# Residue replacements in a minibinder against a Limosilactobacillus acylphosphatase

The target is an acylphosphatase from an unclassified Limosilactobacillus.

Target sequence: MLNYHFHVYGRVQGVGFRGTVYYTATKLGLTGFVRNENDGSVYIEIQGSAKAMQKFSDQLDRGMTPYARISKIEKTSGQLTDYRAFTIEY

Starting minibinder sequence: MLRELVDRARALLESGNATKEQVDEVFKSFNRALDQAIDRDGGITPETLRNLKEFMELQEKLAEQLQ

The predicted pose of the binder on its target:
């Protein structure tokens, strides 16, 4: 079980990024949430198996959607948390 | 709306001759509309989820077709 926090910077709001993250994480059986930040970035907390996390991270590194433009990703390890599903937060 | 964009993506796939430009435009339009729906609804509704799931399946098939 891994828990990562991602801060994703660039043109990542208004381009389907949150919905694509939601779909991808749910399909891989990962839990956590994604949220737009007031500074225009997207924040993700995501938790699950190392195998599912590697697949998620690979998609994130490829830009998640071709219409987002990621300029920087900051990744940190987080504490295991009792998430029930993957959600979009506000 | 999202359903119209799903239908457009499906028509492109069924044509067998979609260009990269046509595929990119429908994907861009869908992703923009998806963000707007999420913001307006305060989350993902069951209807939005159905459209998103269908769209992602079509996106995968169209990407294979453009190979």
């Amino acid at each position: 079980m891994l828990n990562y926090h991602f801060h994703v910077y660039g043109r990542v709001q208004g381009v389907g990024f949150r919905g694509t993250v939601y779909y991808t994480a749910t399909k891989l059986g990962l839990t956590g949430f994604v949220r737009n930040e007031n500074d225009g970035s997207v924040y993700i907390e995501i938790q699950g198996s190392a195998k599912a996390m590697q697949k998620f991270s690979d998609q994130l590194d490829r830009g998640m959607t071709p219409y987002a433009r990621i300029s920087k990703i900051e990744k940190t390890s987080g504490q295991l948390t009792d998430y029930r599903a993957f959600t979009i937060e506000y | 709306m999202l359903r119209e964009l799903v239908d457009r993506a499906r028509a492109l796939l069924e044509s067998g001759n979609a260009t990269k430009e046509q595929v990119d435009e429908v994907f861009k339009s869908f992703n923009r509309a998806l963000d707007q729906a999420i913001d307006r609804d305060g989350g993902i509704t069951p209807e939005t989820l159905r459209n998103l799931k269908e769209f992602m399946e079509l996106q995968e098939k169209l990407a294979e077709q453009l190979q």

All structures and all changes in binding described here are computed predictions, not measurements.

## Trial 1: F27S and L34F

Both replacements fall in helix 2 of the starting binder, where Phe27 rests against target Tyr67 and Leu34 against target Gly19. Together they are predicted to strengthen binding greatly, and the variant becomes the running best.

Ser27 still touches Tyr67, while Phe34 reaches target Ile88 as well as Gly19. Binder Asn31 gains a hydrogen bond to the backbone of target Val15, and binder Asp35 a salt bridge to target Arg18, although some contacts elsewhere disappear. The larger ring at position 34 may seat the helix better, but neither replacement can be credited alone.

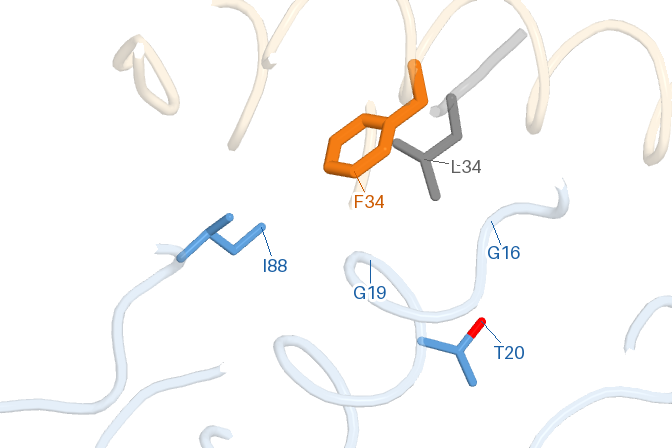
L34F beside target Gly16, Gly19, Thr20 and Ile88, with the old side chain in gray, the new one in orange and target residues in blue. In every panel, a dashed line is a polar contact in that particular model; some don't hold up in repeat predictions, and the text doesn't count them.

## Trial 2: D35P

Binder Asp35, in helix 2, hydrogen-bonds to the backbone of the target's Gly14–Val15–Gly16 loop and pairs with target Arg18. With proline here, predicted binding is much weaker. The binder can no longer be placed reliably on the target. Proline cannot supply those polar interactions and probably also distorts the helix.

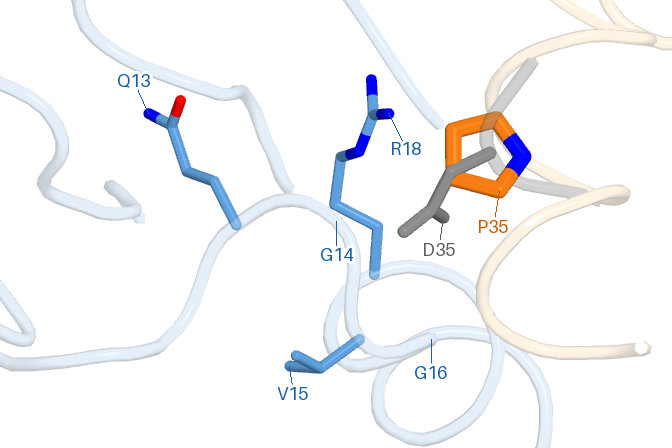
D35P laid onto the earlier design's pose, near target Gly14, Val15, Gly16 and Arg18.

## Trial 3: N31I

Isoleucine replaces binder Asn31, which lies against target Val15 and Gly16 and hydrogen-bonds to the Val15 backbone. The replacement is predicted to weaken binding sharply, and the bound arrangement becomes uncertain. A branched, nonpolar side chain is likely a poor match for the loop's shape and exposed backbone.

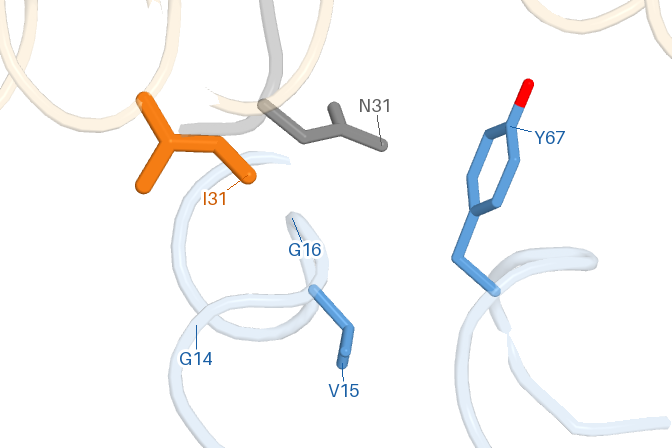
N31I with target Gly14, Val15, Gly16 and Tyr67.

## Trial 4: M56Y

In binder helix 3, Met56 contacts target Thr20 and Tyr23. Predicted binding is weaker with tyrosine. The new residue keeps both contacts, reaches target Gly19 and hydrogen-bonds to the side chain and backbone of Thr20, so the contacts do not explain the loss. A rigid ring may fit less comfortably than flexible methionine.

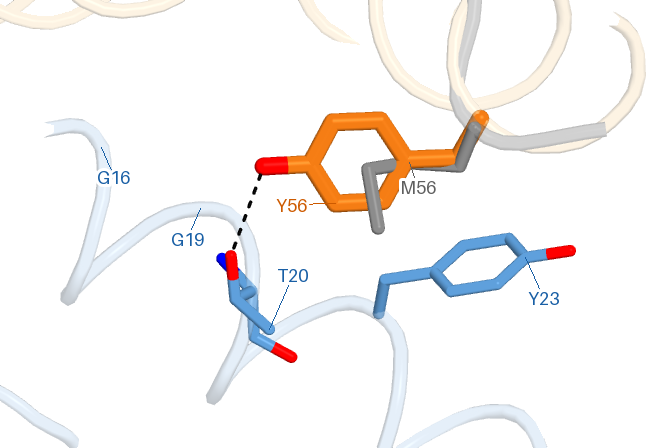
M56Y among target Gly16, Gly19, Thr20 and Tyr23.

## Trial 5: E60L

Binder Glu60, one turn further along helix 3, forms a salt bridge with target Lys27. Leucine in its place is predicted to weaken binding. Leu60 only grazes target Tyr23 and Lys27. Losing the charge pair probably outweighs a backbone hydrogen bond regained between binder Ile38 and target Tyr90.

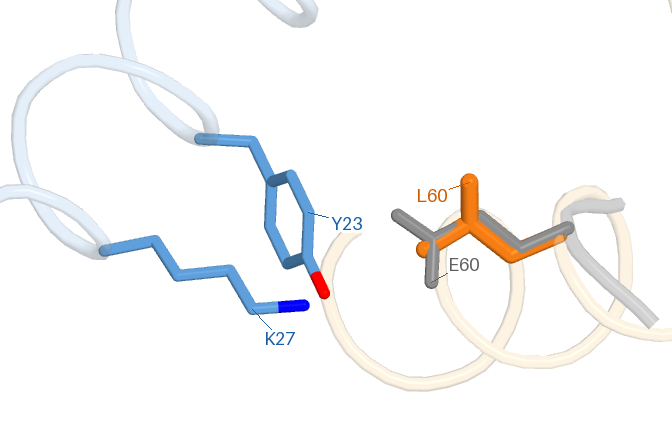
E60L next to target Tyr23 and Lys27.

## Trial 6: D24R and K28M

Asp24 and Lys28 of binder helix 2 both touch target Tyr67, and Asp24 also hydrogen-bonds to it. Predicted binding is weaker after the double replacement. Arg24 and Met28 still meet the tyrosine, but the hydrogen bond is gone. That loss is a plausible cause, though the two replacements cannot be separated.

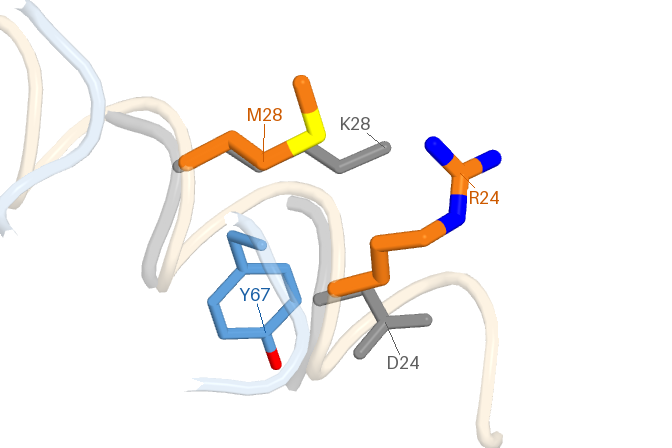
D24R and K28M around target Tyr67.

## Trial 7: M56I

Binder Met56, which lies against target Thr20 and Tyr23, now becomes isoleucine. This is predicted to weaken binding greatly. Ile56 retains only Tyr23, and other losses include the salt bridge from binder Glu60 to target Lys27. Taken with the tyrosine result, this suggests that the site suits a long, flexible, unbranched side chain.

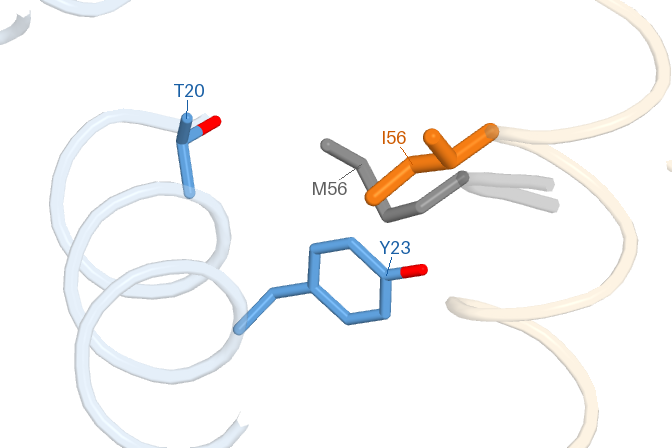
M56I beside target Thr20 and Tyr23.

## Trial 8: E60W

Tryptophan takes the place of binder Glu60, the charge partner of target Lys27. Predicted binding is far weaker. Trp60 leans on target Tyr23 but cannot form the salt bridge. As with leucine, hydrophobic surface appears to be a poor substitute for the negative charge.

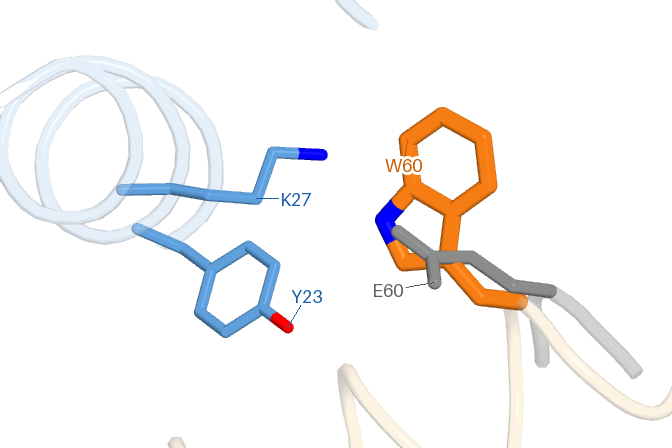
E60W with target Tyr23 and Lys27.

## Trial 9: D35N

This replacement puts an amide in place of the carboxylate of binder Asp35, which engages target Arg18 and the Gly14–Gly16 backbone. It is predicted to weaken binding severely, and no reliable complex emerges. Asparagine is about the same size but neutral, so the charge and hydrogen-bond acceptors of aspartate are probably what matter.

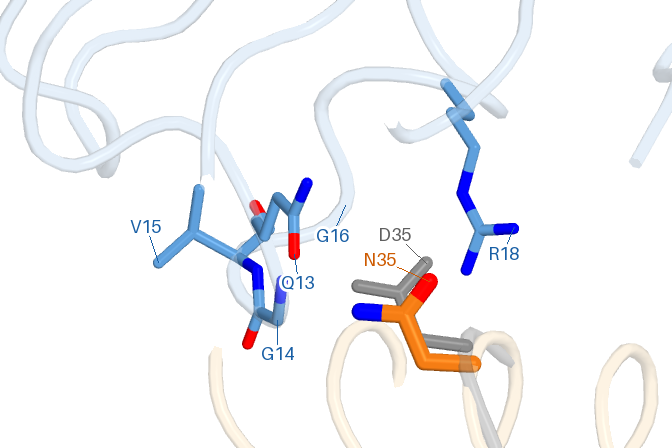
D35N superimposed on the earlier design's pose, with target Gln13 to Gly16 and Arg18.

## Trial 10: D24G

Glycine removes the side chain of binder Asp24, which touches and hydrogen-bonds to target Tyr67. The result is weaker predicted binding. Gly24 hardly reaches the tyrosine, and the missing hydrogen bond is again a likely cause. Glycine may also loosen the helix.

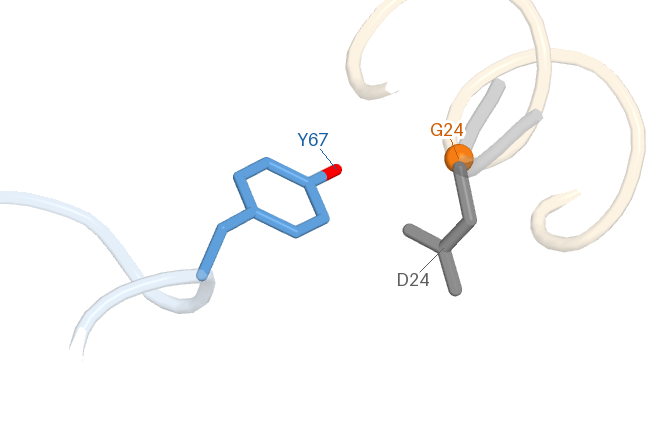
D24G near target Tyr67.

## Trial 11: N31V and D35S

Binder Asn31 and Asp35 both hydrogen-bond to the target's Gly14–Gly16 loop, and Asp35 also pairs with target Arg18. With valine and serine, predicted binding is much weaker, and the binder has no well-defined placement. The individual effects are unresolved, but the result fits the earlier losses at each position.

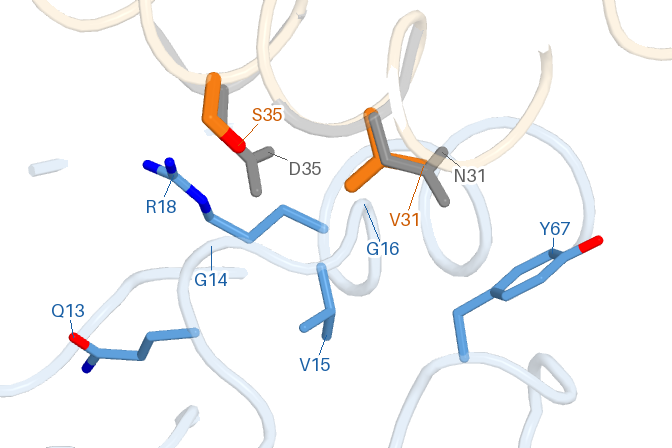
N31V and D35S laid onto the earlier design's pose, with target Gln13 to Gly16, Arg18 and Tyr67.

## Trial 12: R40A

Binder Arg40, in helix 2, makes no consistent contact with the target. Alanine here is predicted to strengthen binding and is carried forward in the running best.

Ala40 also lacks a steady contact, but target Tyr23 gains a contact with binder Glu57 and a hydrogen bond with binder Glu60. Any benefit seems indirect, perhaps through helix positioning or reduced positive charge, and the contacts do not establish the cause.

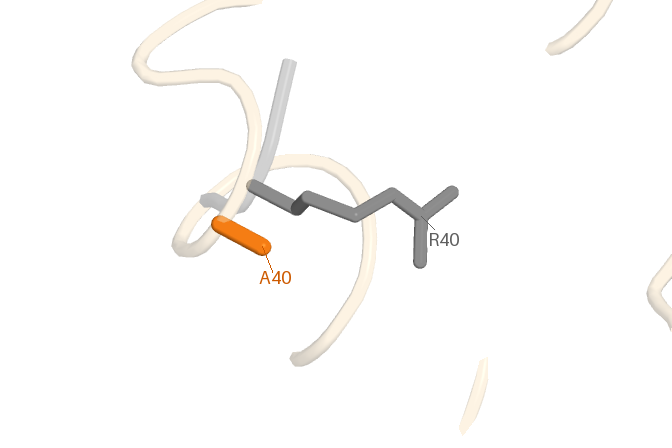
R40A, with no target residue close enough to be drawn.

## Trial 13: D24I and E25A

Binder Asp24 hydrogen-bonds to target Tyr67, whereas its neighbor Glu25 has no lasting target contact. Replacing both is predicted to weaken binding. Ile24 merely brushes Tyr67, Ala25 remains uninvolved, and binder Glu57 loses touch with target Tyr23. The lost hydrogen bond may be responsible, but a contribution from E25A cannot be excluded.

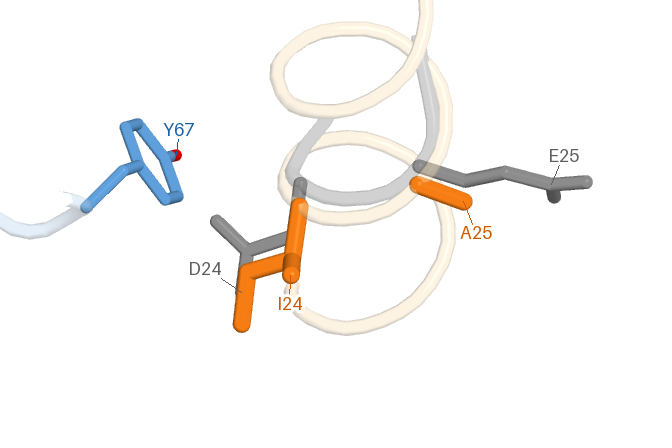
D24I and E25A with target Tyr67.

## Trial 14: L49Y

Leu49, in binder helix 3, sits against target Tyr22. Predicted binding is much stronger with tyrosine, and this variant becomes the running best.

Tyr49 keeps the Tyr22 contact, while binder Ile44 now touches that ring and binder Leu52 no longer does. Binder Ile38 regains its backbone hydrogen bond to target Tyr90, and the Tyr23 contacts gained in trial 12 disappear. A broader aromatic surface against Tyr22 may account for the improvement.

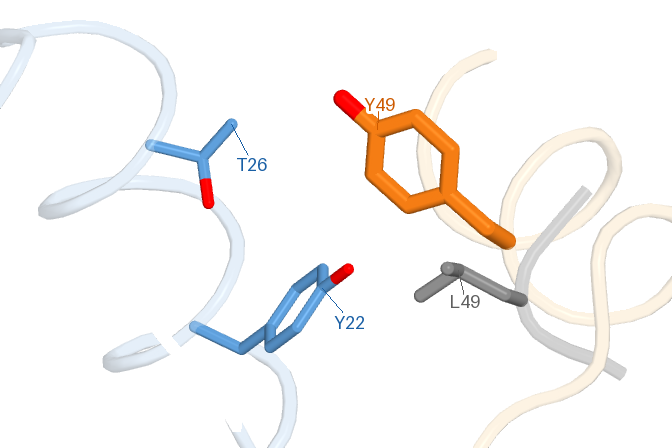
L49Y beside target Tyr22 and Thr26.

## Trial 15: D24I

Isoleucine again replaces binder Asp24, the hydrogen-bond partner of target Tyr67, this time with binder Glu25 intact. Predicted binding is weaker than for the running best. Ile24 rests against Tyr67, and binder Ser27 now hydrogen-bonds to it, but this apparently does not make up for the bond from aspartate.

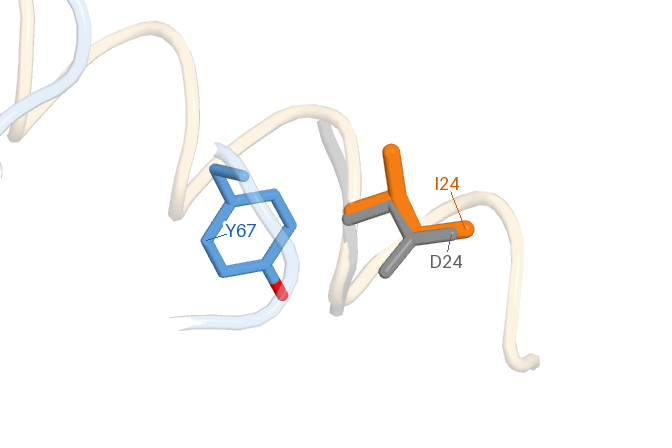
D24I next to target Tyr67.

## Trial 16: N31D

Binder Asn31 touches target Val15 and Gly16 and hydrogen-bonds to the Val15 backbone. Changing it to the similarly sized aspartate is predicted to weaken binding greatly. No dependable bound structure results. Aspartate lacks the amide's hydrogen-bond donor and adds a negative charge one turn from binder Asp35, and either could disturb the fit to the loop.

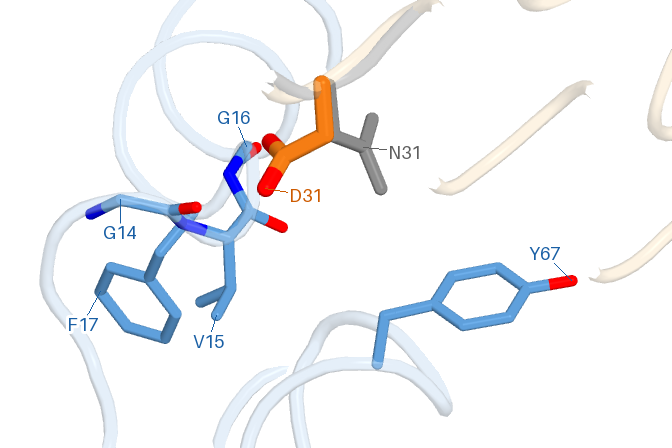
N31D overlaid on the earlier design's pose, with target Gly14 to Phe17 and Tyr67.

## Trial 17: N31Q

Glutamine keeps the amide of binder Asn31, which bonds to the backbone of target Val15, but extends it by one methylene group. Predicted binding is far weaker. Gln31 still meets target Val15 and Gly16, but without the hydrogen bond, suggesting that the amide must be held at the proper distance.

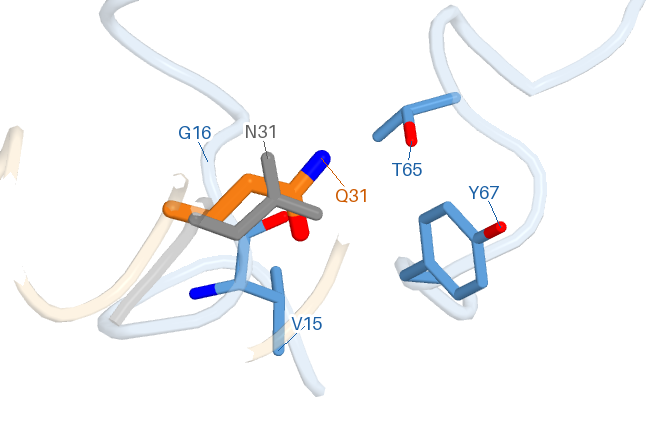
N31Q among target Val15, Gly16, Thr65 and Tyr67.

## Trial 18: N31D and L62V

Aspartate again replaces binder Asn31 at the target's Gly14–Gly16 loop, and valine replaces binder Leu62, a helix 3 residue with no persistent target contact. The pair is predicted to weaken binding sharply. Asp31 is modelled against target Val15 and Gly16 this time, but lacks the hydrogen bond, and Val62 gains no contact. Given trial 16, N31D is probably enough to explain the loss.

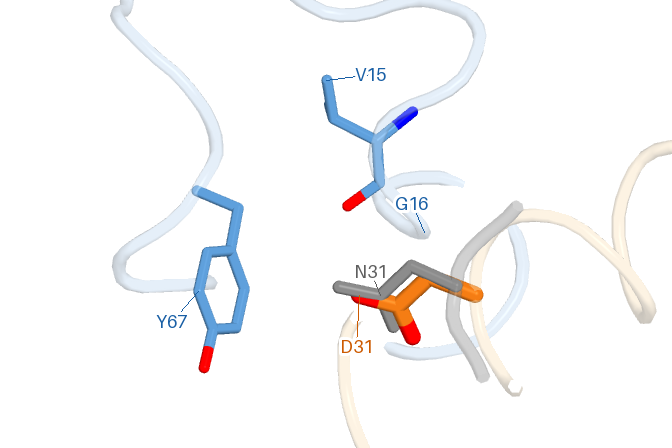
N31D beside target Val15, Gly16 and Tyr67.

## Final design: F27S, L34F, R40A and L49Y

The overall best is the design from trial 14. Its interface is modelled with confidence, and its predicted binding is much stronger than that of the starting design.

Final sequence: MLRELVDRARALLESGNATKEQVDEVSKSFNRAFDQAIDADGGITPETYRNLKEFMELQEKLAEQLQ

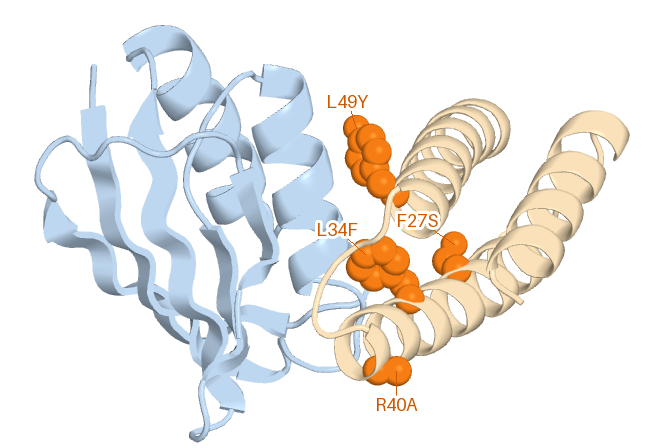
The whole final complex, with the target in pale blue, the binder in pale orange and side chains that differ from the start as orange spheres.

## What the predictions favor against this target

The predictions favor a precise polar fit to the target's Gly14–Gly16 loop and Arg18, supplied by a short, neutral amide at binder Asn31 and a carboxylate at binder Asp35. Every variant tried at these positions has much weaker predicted binding, even with chemically close replacements.

Around this center, they favor aspartate at binder position 24 to hydrogen-bond with target Tyr67, glutamate at 60 to pair with target Lys27, and flexible methionine at 56 against target Thr20 and Tyr23. Tyrosine is preferred to leucine at binder position 49, opposite target Tyr22. Binder Phe34, over target Gly19, and binder Ser27 are supported only as a pair, while binder Ala40 appears to help indirectly.

The replacements to avoid, according to the predictions, are those that alter the length or charge of binder residues 31 and 35, remove the acidic group at 24 or 60, or put a branched or aromatic side chain at 56.